Client: How does an antibody grip a site that mixes many carboxylates with patches of hydrophobic side chains and glycine? The target is inorganic pyrophosphatase from Actinomycetes.

Target sequence: MWEQANSLVGDAEIVIDRPAGTPHPKVSSFIYRLDYGFLSGTQGGDGEGIDVWVGSSPARTVSAVACTVDLLKRNAEVKFLWRCSSDEIALVEGFYAPQPQAPVVIHRPK

Starting Fv: VH: EVQLQQSGADLVKPGASVKLSCTASGFSVNDYPIHWVKQRPEQGLEWIGRIYARLDDIKYDPKFQGKATITTDTSSNTAYLQLSSLTSEDTAVYYCASLQFSRRGLKAYWGQGTSVTVSS VL: DIQMTQSPASLSASVGETVTITCRASGNIFGELAWYQQKQGKSPQLLVYSASNLADGVPSRFSGSGSGTQYSLKINSLQPEDFGSYYCQHLFIFPFTFGGGTKLEIK

Co-folded model of the target and the binder:
């Protein structure tokens, strides 16, 4: 699973559409603390590109996966945390913590 | 508004190197990828590679590994293509382009091309 | 790596005719295909993205279709400004390779 995830993200065009420091489009108090976007050429649970958070670690790996369930959309998604340190994973968790559909974050095994 | 301005034509000798420039206006080369494309006389387009400086990510077609080196200088908002060990096969027009995906679209911006002639 | 095979390499047609250009991918590209037009001496311009979506400003006489490994560009009722070269490019996984091109000439 983790090697397939590394290949999927590593071979895709990453598109940053929510740069770090910008507010969430619907709830302006939620600030993206890392670059956030999607993988062009992939399909997520909603049929659109798979979402990705991008950190600054030199290791080009998927560091963690965020799994979400959205009851309003009746949708479940997997979001990749690419090149994220443990501190950066914590920033992603903090972004979701006040939201009603806070994800389960699964860390890459050592 | 968005434009990619490329450096002028170059006449070079075999075995030399050349460095082509592509200066963006209307966006930062740090924030959007820059692709390089080769077109030999009366022939088709060949994808060389692309740099996405914000992500520190450079991809090349294997055919151009060792031939081409793509870099950026964010302070001048310029991408570069360096071609080494030039031969007659490198005589071509070289384009830079920015392929800017959104979730429901794609915008493509192309430079005007730079002609490189390798004379024997 | 995915290779694109484009056909025909050249095509002669008259104003008002309908033409179809095809690209075949060596593996599934899941609709991640762009079409470009290049007029003599000019840079390429995007016509179609995601196999079937027209880029802004592209006339409705252009249409793209296909899925999997088989893709087509159709030009209905050719106009004088449509003559030139056409290229497909897949945008699925790196490297983003082009088809060999089709030169569309006036008959």
């Amino acid at each position: 699973m983790w090697e397939q995830a590394n290949s999927l993200v590593g071979d895709a065009e990453i598109v940053i559409d929510r740069p770090a420091g910008t507010p969430h489009p619907k709830v302006s108090s939620f600030i993206y603390r890392l670059d956030y976007g999607f993988l062009s050429g992939t399909q997520g649970g909603d049929g659109e590109g798979i979402d990705v958070w991008v950190g600054s670690s030199p290791a080009r790996t998927v560091s963690a996966v965020a799994c979400t369930v959205d009851l309003l959309k009746r949708n479940a998604e997997v979001k990749f945390l690419w090149r994220c340190s443990s501190d950066e994973i914590a920033l992603v968790e903090g972004f979701y913590a006040p939201q009603p559909q806070a994800p389960v974050v699964i860390h890459r095994p050592k | 508004e968005v434009q990619l301005q490329q450096s002028g034509a170059d006449l070079v000798k075999p075995g030399a190197s050349v460095k082509l420039s592509c200066t963006a206006s209307g966006f930062s080369v740090n924030d959007y990828p820059i692709h390089w494309v080769k077109q030999r006389p009366e022939q088709g387009l060949e994808w060389i590679g692309r740099i996405y400086a914000r992500l520190d990510d450079i991809k090349y077609d294997p055919k151009f590994q060792g031939k081409a080196t793509i870099t950026t200088d964010t302070s001048s908002n310029t991408a570069y293509l360096q071609l080494s060990s030039l031969t007659s096969e490198d005589t071509a027009v070289y384009y830079c382009a920015s392929l800017q995906f959104s979730r429901r679209g794609l915008k493509a911006y192309w430079g005007q091309g730079t002609s490189v002639t390798v004379s024997s | 790596d995915i290779q694109m095979t484009q056909s025909p390499a050249s095509l002669s047609a008259s104003v008002g005719e309908t033409v179809t250009i095809t690209c075949r991918a060596s593996g599934n590209i899941f609709g991640e295909l762009a079409w470009y037009q290049q007029k003599q001496g000019k840079s390429p311009q995007l016509l179609v993205y995601s196999a079937s979506n027209l880029a802004d400003g592209v006339p409705s006489r252009f249409s793209g279709s296909g899925s999997g490994t088989q893709y087509s560009l159709k030009i209905n009722s050719l106009q004088p400004e449509d003559f030139g070269s056409y290229y497909c490019q897949h945008l699925f996984i790196f490297p983003f390779t082009f088809g060999g091109g089709t030169k569309l000439e006036i008959k």

Consultant: It has to reconcile charge with shape. All structures and effects here come from computation, not experiment. Numbering is sequential along the heavy chain (HC), light chain (LC) and target.

Client: What does HC S102T do in CDR-H3?

Consultant: It is predicted to leave stability essentially unchanged. Serine and threonine both just graze target Phe38, so the extra methyl seems to add little. The starting design remains the incumbent, the best so far.

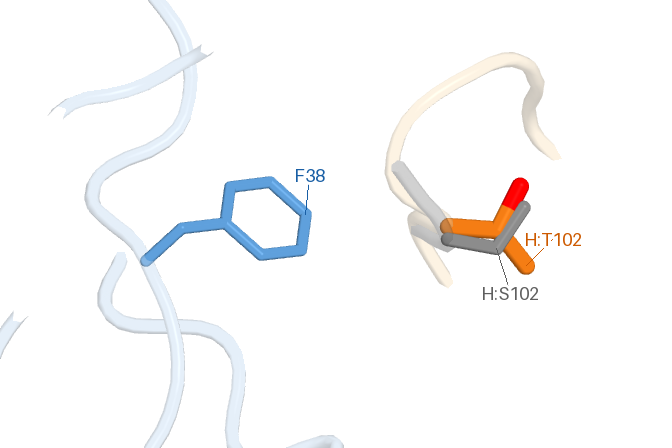
HC S102T near target Phe38, with the old side chain gray, the new one orange and target residues blue. Here and below, any dashes link polar atoms that lie close in one sampled model; the discussion ignores those that don't recur across predictions.

Client: And HC S102T together with LC F92L in CDR-L3?

Consultant: This mutant is predicted to stabilize the complex, and both replacements are carried forward. Thr102 still grazes target Phe38, while leucine rests on target Gly41 as phenylalanine did. Since S102T alone is neutral, leucine probably matters more, perhaps fitting the glycine backbone better than a rigid ring.

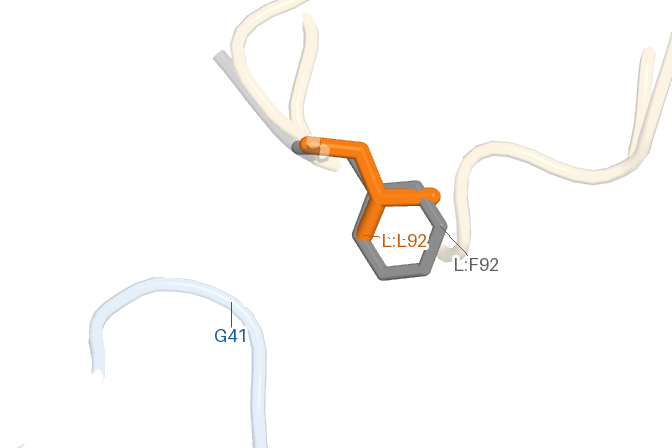
LC F92L beside target Gly41.

Client: What about HC R103I in CDR-H3?

Consultant: The prediction is strong destabilization. Arginine forms salt bridges with target Asp17 and Asp51 and lies against Phe38. Isoleucine cannot pair with either carboxylate, and the mutant has no reliable placement on the target.

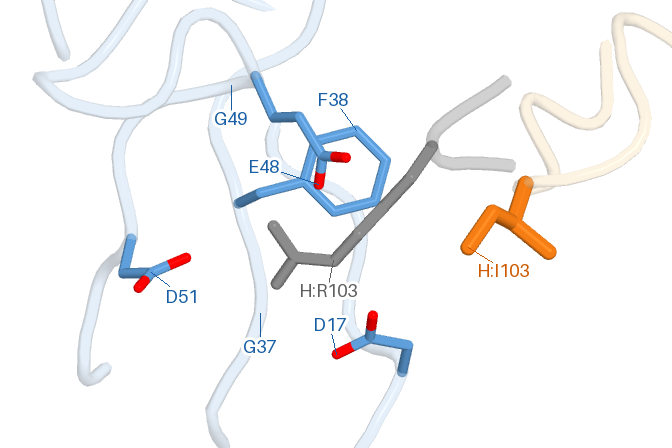
HC R103I overlaid on the incumbent's pose, with target Asp17, Phe38 and Asp51.

Client: HC F101E, in the same loop?

Consultant: It is predicted to destabilize the complex severely. The ring lies against target Glu13, Val15 and Ser40. The mutant's pose is uncertain, but trading that nonpolar surface for a carboxylate near Glu13 plausibly costs packing and adds repulsion.

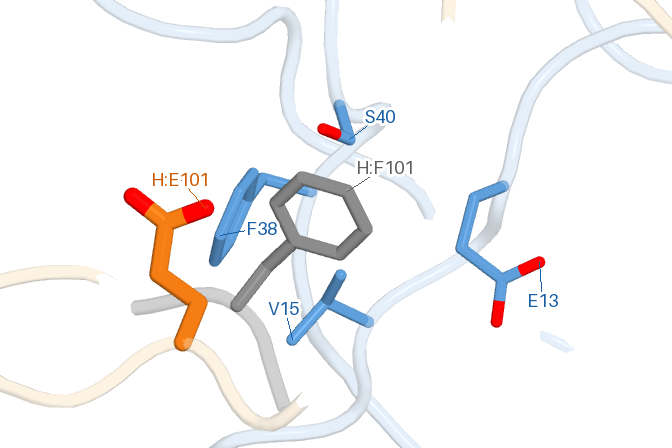
HC F101E overlaid on the incumbent's pose, with target Glu13, Val15 and Ser40.

Client: How does LC E32N in CDR-L1 fare?

Consultant: It is predicted to stabilize the complex and joins the incumbent. Glutamate presses against target Gly41, whereas asparagine only brushes it, and HC Lys59 loses its hydrogen bond to the target Gly10 backbone. These contacts don't explain the gain; shedding negative charge near an acidic surface might.

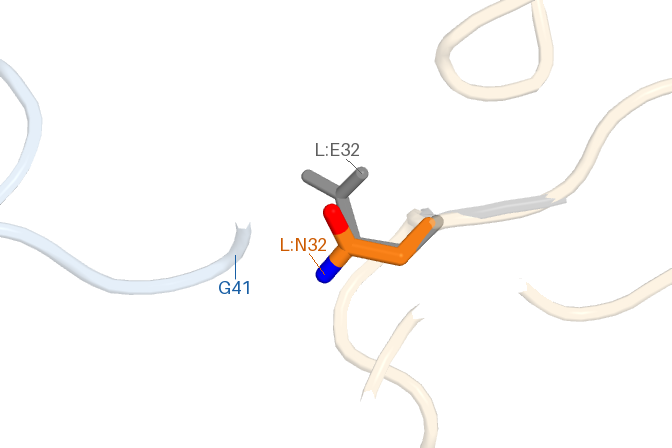
LC E32N beside target Gly41.

Client: And LC F94D in CDR-L3?

Consultant: A large destabilization is predicted. Phenylalanine covers target Ala12 and Glu13, and its backbone hydrogen-bonds to that of Asp11. No dependable pose emerges with aspartate, which would presumably bring like charge between two target acids.

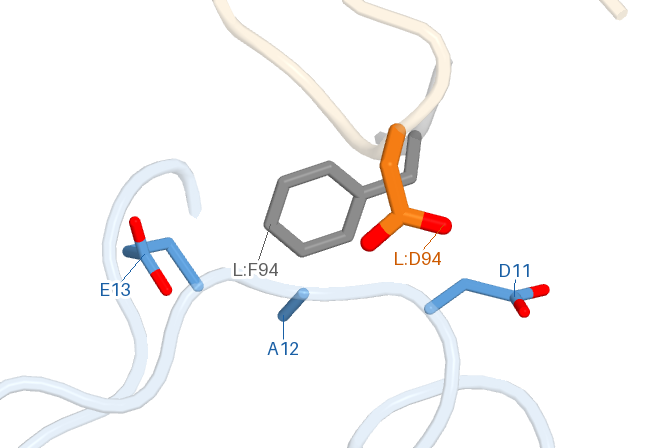
LC F94D overlaid on the incumbent's pose, with target Asp11, Ala12 and Glu13.

Client: What happens with HC Y52W in CDR-H2?

Consultant: This replacement is predicted to destabilize the complex. Tyrosine's hydrogen bond to the target Ile16 backbone gives way to tryptophan leaning on Glu13 and Ile14. HC Lys59 regains its bond and LC Phe94 adds contact with target Asp11, but the larger ring may fit awkwardly.

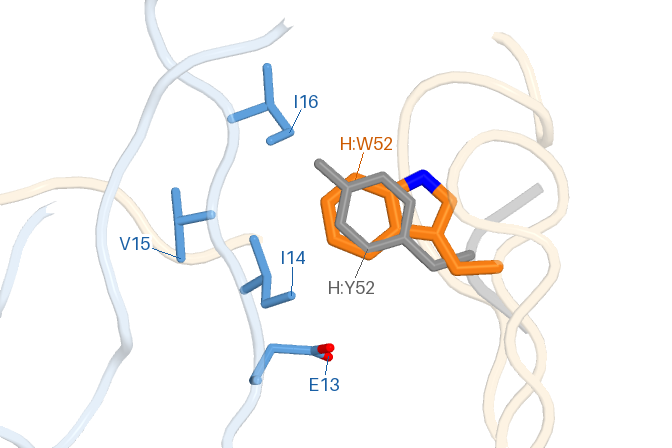
HC Y52W near target Glu13, Ile14 and Ile16.

Client: HC R54D, also in CDR-H2?

Consultant: The complex is predicted to be strongly destabilized. Arginine lies against target Asp35 and forms a salt bridge with it; aspartate puts like charges close together, the probable cause. HC Tyr52 also loses its backbone partner, although HC Lys59 recovers its own.

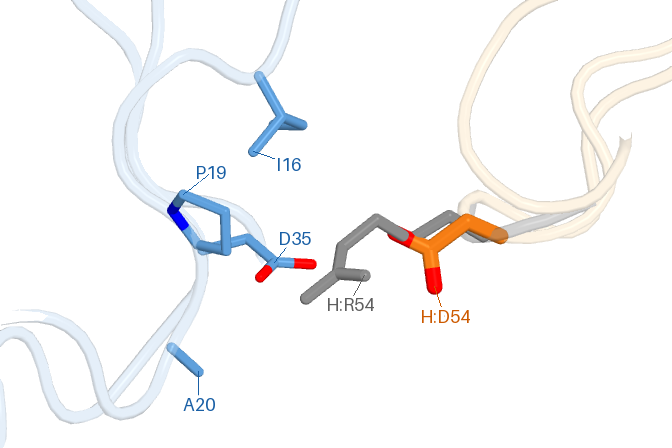
HC R54D near target Ile16 and Asp35.

Client: What about LC N32L?

Consultant: Leucine is predicted to destabilize the complex, so asparagine stays. It sits more closely against target Gly41, but LC Leu92 loses its contact there. The two leucines may compete for the same small patch.

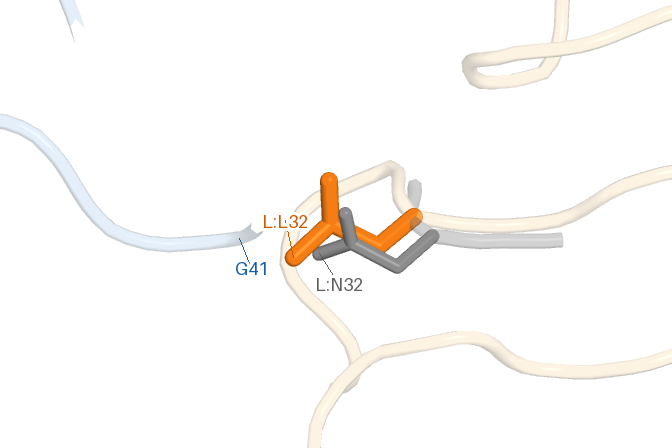
LC N32L beside target Gly41.

Client: And LC I93K in CDR-L3?

Consultant: Stabilization is predicted, making this mutant the incumbent. Lysine lies along target Asp11 as isoleucine did, and the bond from HC Lys59 to target Gly10 returns. No salt bridge with Asp11 appears, but positive charge plausibly suits this acidic neighborhood.

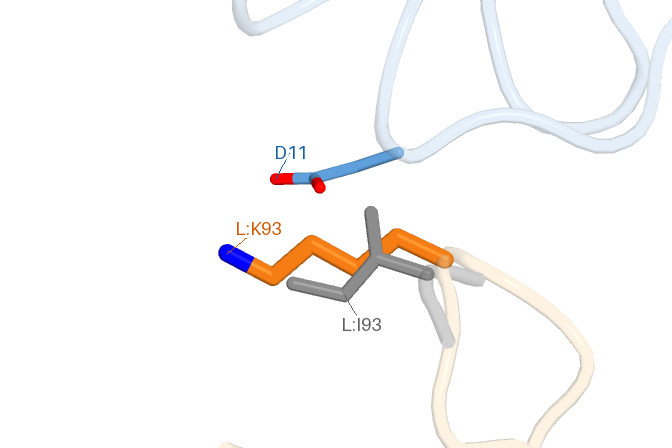
LC I93K beside target Asp11.

Client: How does HC Y52H compare?

Consultant: Predicted stability hardly moves, and tyrosine stays. In this incumbent it only skims target Glu13, Ile14 and Ile16. Histidine skims the first two, while LC Phe94 gains contact with target Asp11. There seems little to lose by shrinking the ring.

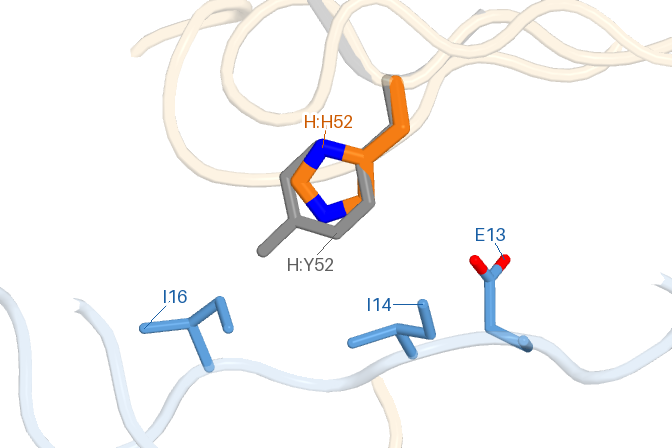
HC Y52H near target Glu13, Ile14 and Ile16.

Client: What does HC L55F do in CDR-H2?

Consultant: It is predicted to destabilize the complex. Both side chains nestle against target Ile14 and Ile16. Phenylalanine also reaches Val54, and the hydrogen bond involving backbone switches from target Arg83 to Arg60. LC Phe94 adds contact with target Asp11 too, so more contact need not help; the ring may shift the loop.

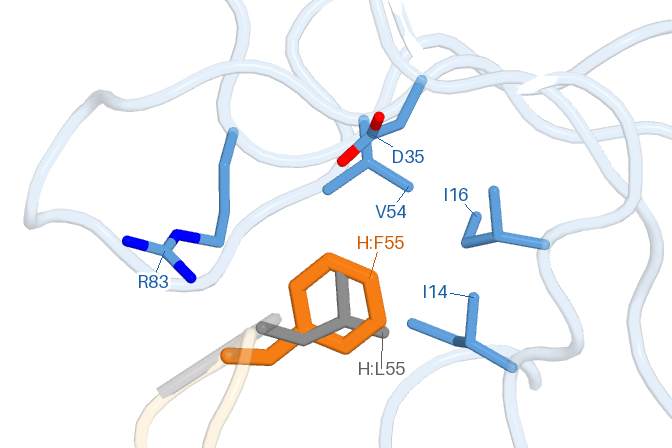
HC L55F among target Ile14, Ile16, Val54 and Arg83.

Client: Suppose HC R103F comes with LC L92S?

Consultant: Together they are predicted to destabilize the complex greatly. Phe103 holds no lasting contact, forfeiting the bridges to target Asp17 and Asp51, and HC Arg104 loses its bridge to target Glu48. Ser92 merely brushes target Ser40 and Gly41, though LC Asn32 and Phe94 gain contact. Losing arginine looks costly given R103I, but the two effects cannot be separated.

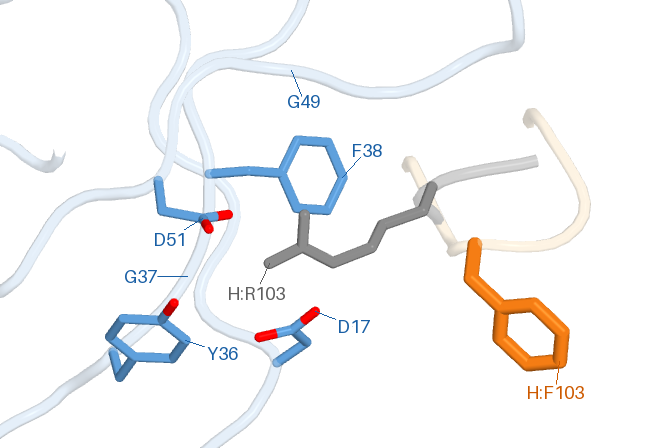
HC R103F near target Asp17, Phe38 and Asp51.

Client: And HC D57E in CDR-H2 with LC F94P?

Consultant: This pair is predicted to destabilize the complex sharply. Glu57 turns a glancing contact with target Arg60 into a salt bridge, and LC Lys93 now bridges target Asp11. Proline, however, lacks both the ring and the backbone NH of phenylalanine; the backbone bond to Asp11 disappears and little contact remains. HC Leu55 and Lys59 lose their hydrogen bonds, and HC Phe101 leaves target Glu13. Proline is the likelier cause, though it is not tested alone.

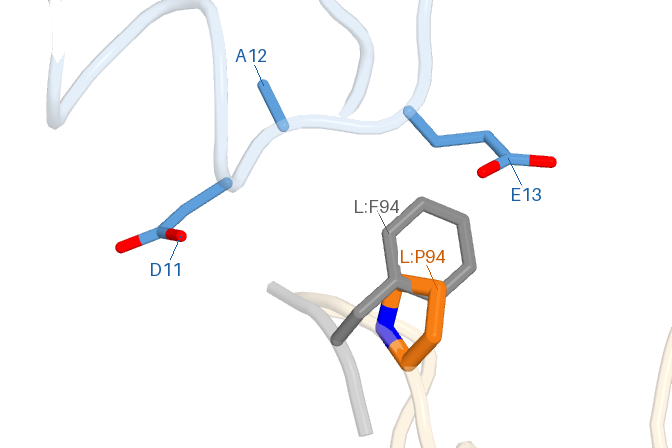
LC F94P near target Asp11, Ala12 and Glu13.

Client: What about LC F94D now that LC Lys93 is next door?

Consultant: Again, severe destabilization is predicted. Aspartate keeps none of phenylalanine's contacts with target Asp11, Ala12 and Glu13, and HC Leu55, Lys59 and Phe101 suffer the same losses as in the proline mutant. That suggests LC Phe94 helps seat both chains.

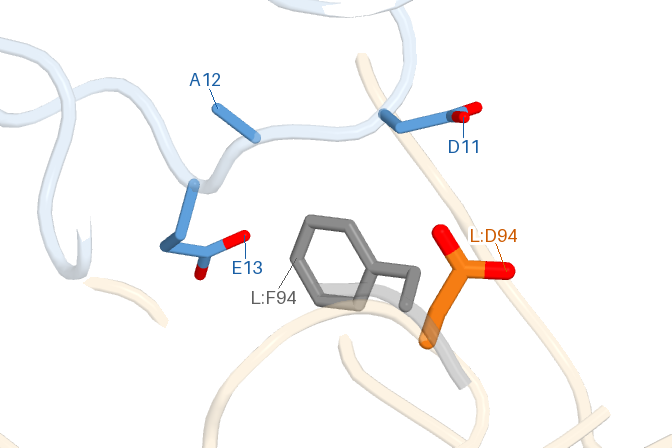
LC F94D beside target Asp11, Ala12 and Glu13.

Client: And HC Y52F?

Consultant: It is predicted to make no real difference, so the incumbent stands. Both rings lightly touch target Glu13, Ile14 and Ile16. The hydroxyl appears dispensable, which points to bulk as tryptophan's problem.

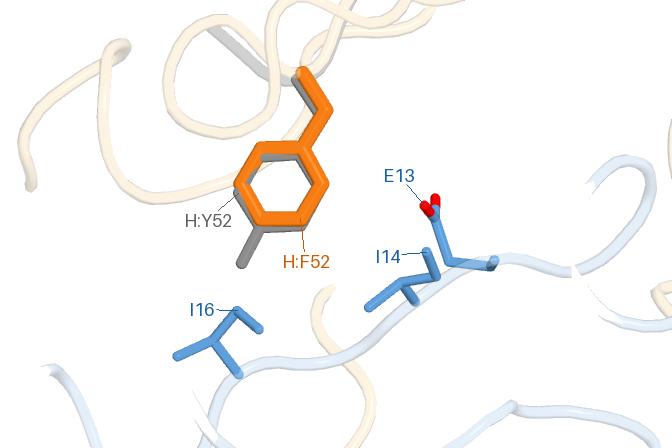
HC Y52F near target Glu13, Ile14 and Ile16.

Client: What of HC P33A in CDR-H1 with LC F94Y?

Consultant: The combination is predicted to destabilize the complex. Alanine, like proline, only grazes target Glu13. Tyrosine preserves phenylalanine's contacts, adding packing against Asp11 and a hydrogen bond to Glu13. Yet HC Lys59 loses target Gly10 and LC Leu92 loses target Gly41. Either the hydroxyl or a looser CDR-H1 could be responsible.

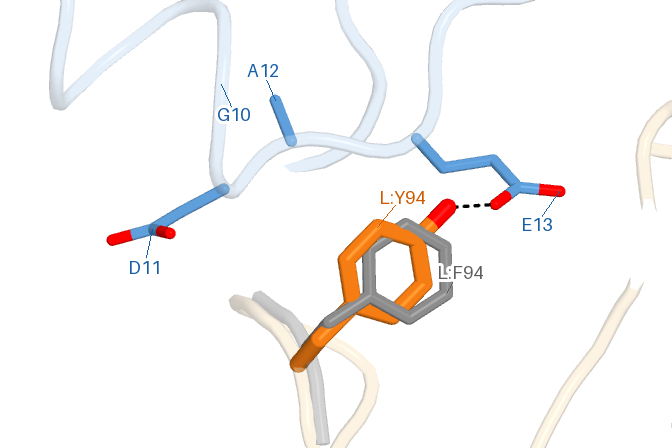
LC F94Y near target Gly10, Asp11, Ala12 and Glu13.

Client: Which design is best overall?

Consultant: The incumbent carrying HC S102T and LC E32N, F92L and I93K. Its modelled interface is confident, and it is predicted to form a far more stable complex than the starting design.

Final Fv: VH: EVQLQQSGADLVKPGASVKLSCTASGFSVNDYPIHWVKQRPEQGLEWIGRIYARLDDIKYDPKFQGKATITTDTSSNTAYLQLSSLTSEDTAVYYCASLQFTRRGLKAYWGQGTSVTVSS VL: DIQMTQSPASLSASVGETVTITCRASGNIFGNLAWYQQKQGKSPQLLVYSASNLADGVPSRFSGSGSGTQYSLKINSLQPEDFGSYYCQHLLKFPFTFGGGTKLEIK

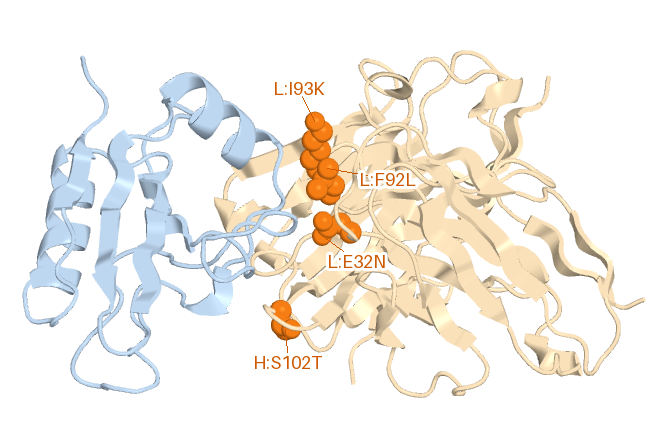
The final complex, with the target pale blue, the binder pale orange and side chains that differ from the start as orange spheres.

Client: So what does this target want from a binder?

Consultant: The predictions favor positive charge facing its acids: HC Arg103 at target Asp17 and Asp51, HC Arg54 at Asp35, and LC Lys93 beside Asp11. HC Arg50 and Arg104 also bridge target Glu13 and Glu48, though neither is varied. Phenylalanine is favored at HC 101 and LC 94, around target Glu13, and leucine at HC 55 against target Ile14 and Ile16. Near target Gly41, they prefer leucine at LC 92 with a small, neutral, polar side chain at LC 32. HC 52 tolerates tyrosine, phenylalanine or histidine, and HC 102 serine or threonine.

They disfavor acids at HC 54, HC 101 and LC 94, hydrophobic substitutes for HC Arg103, larger side chains at HC 52 and 55, and probably proline at LC 94.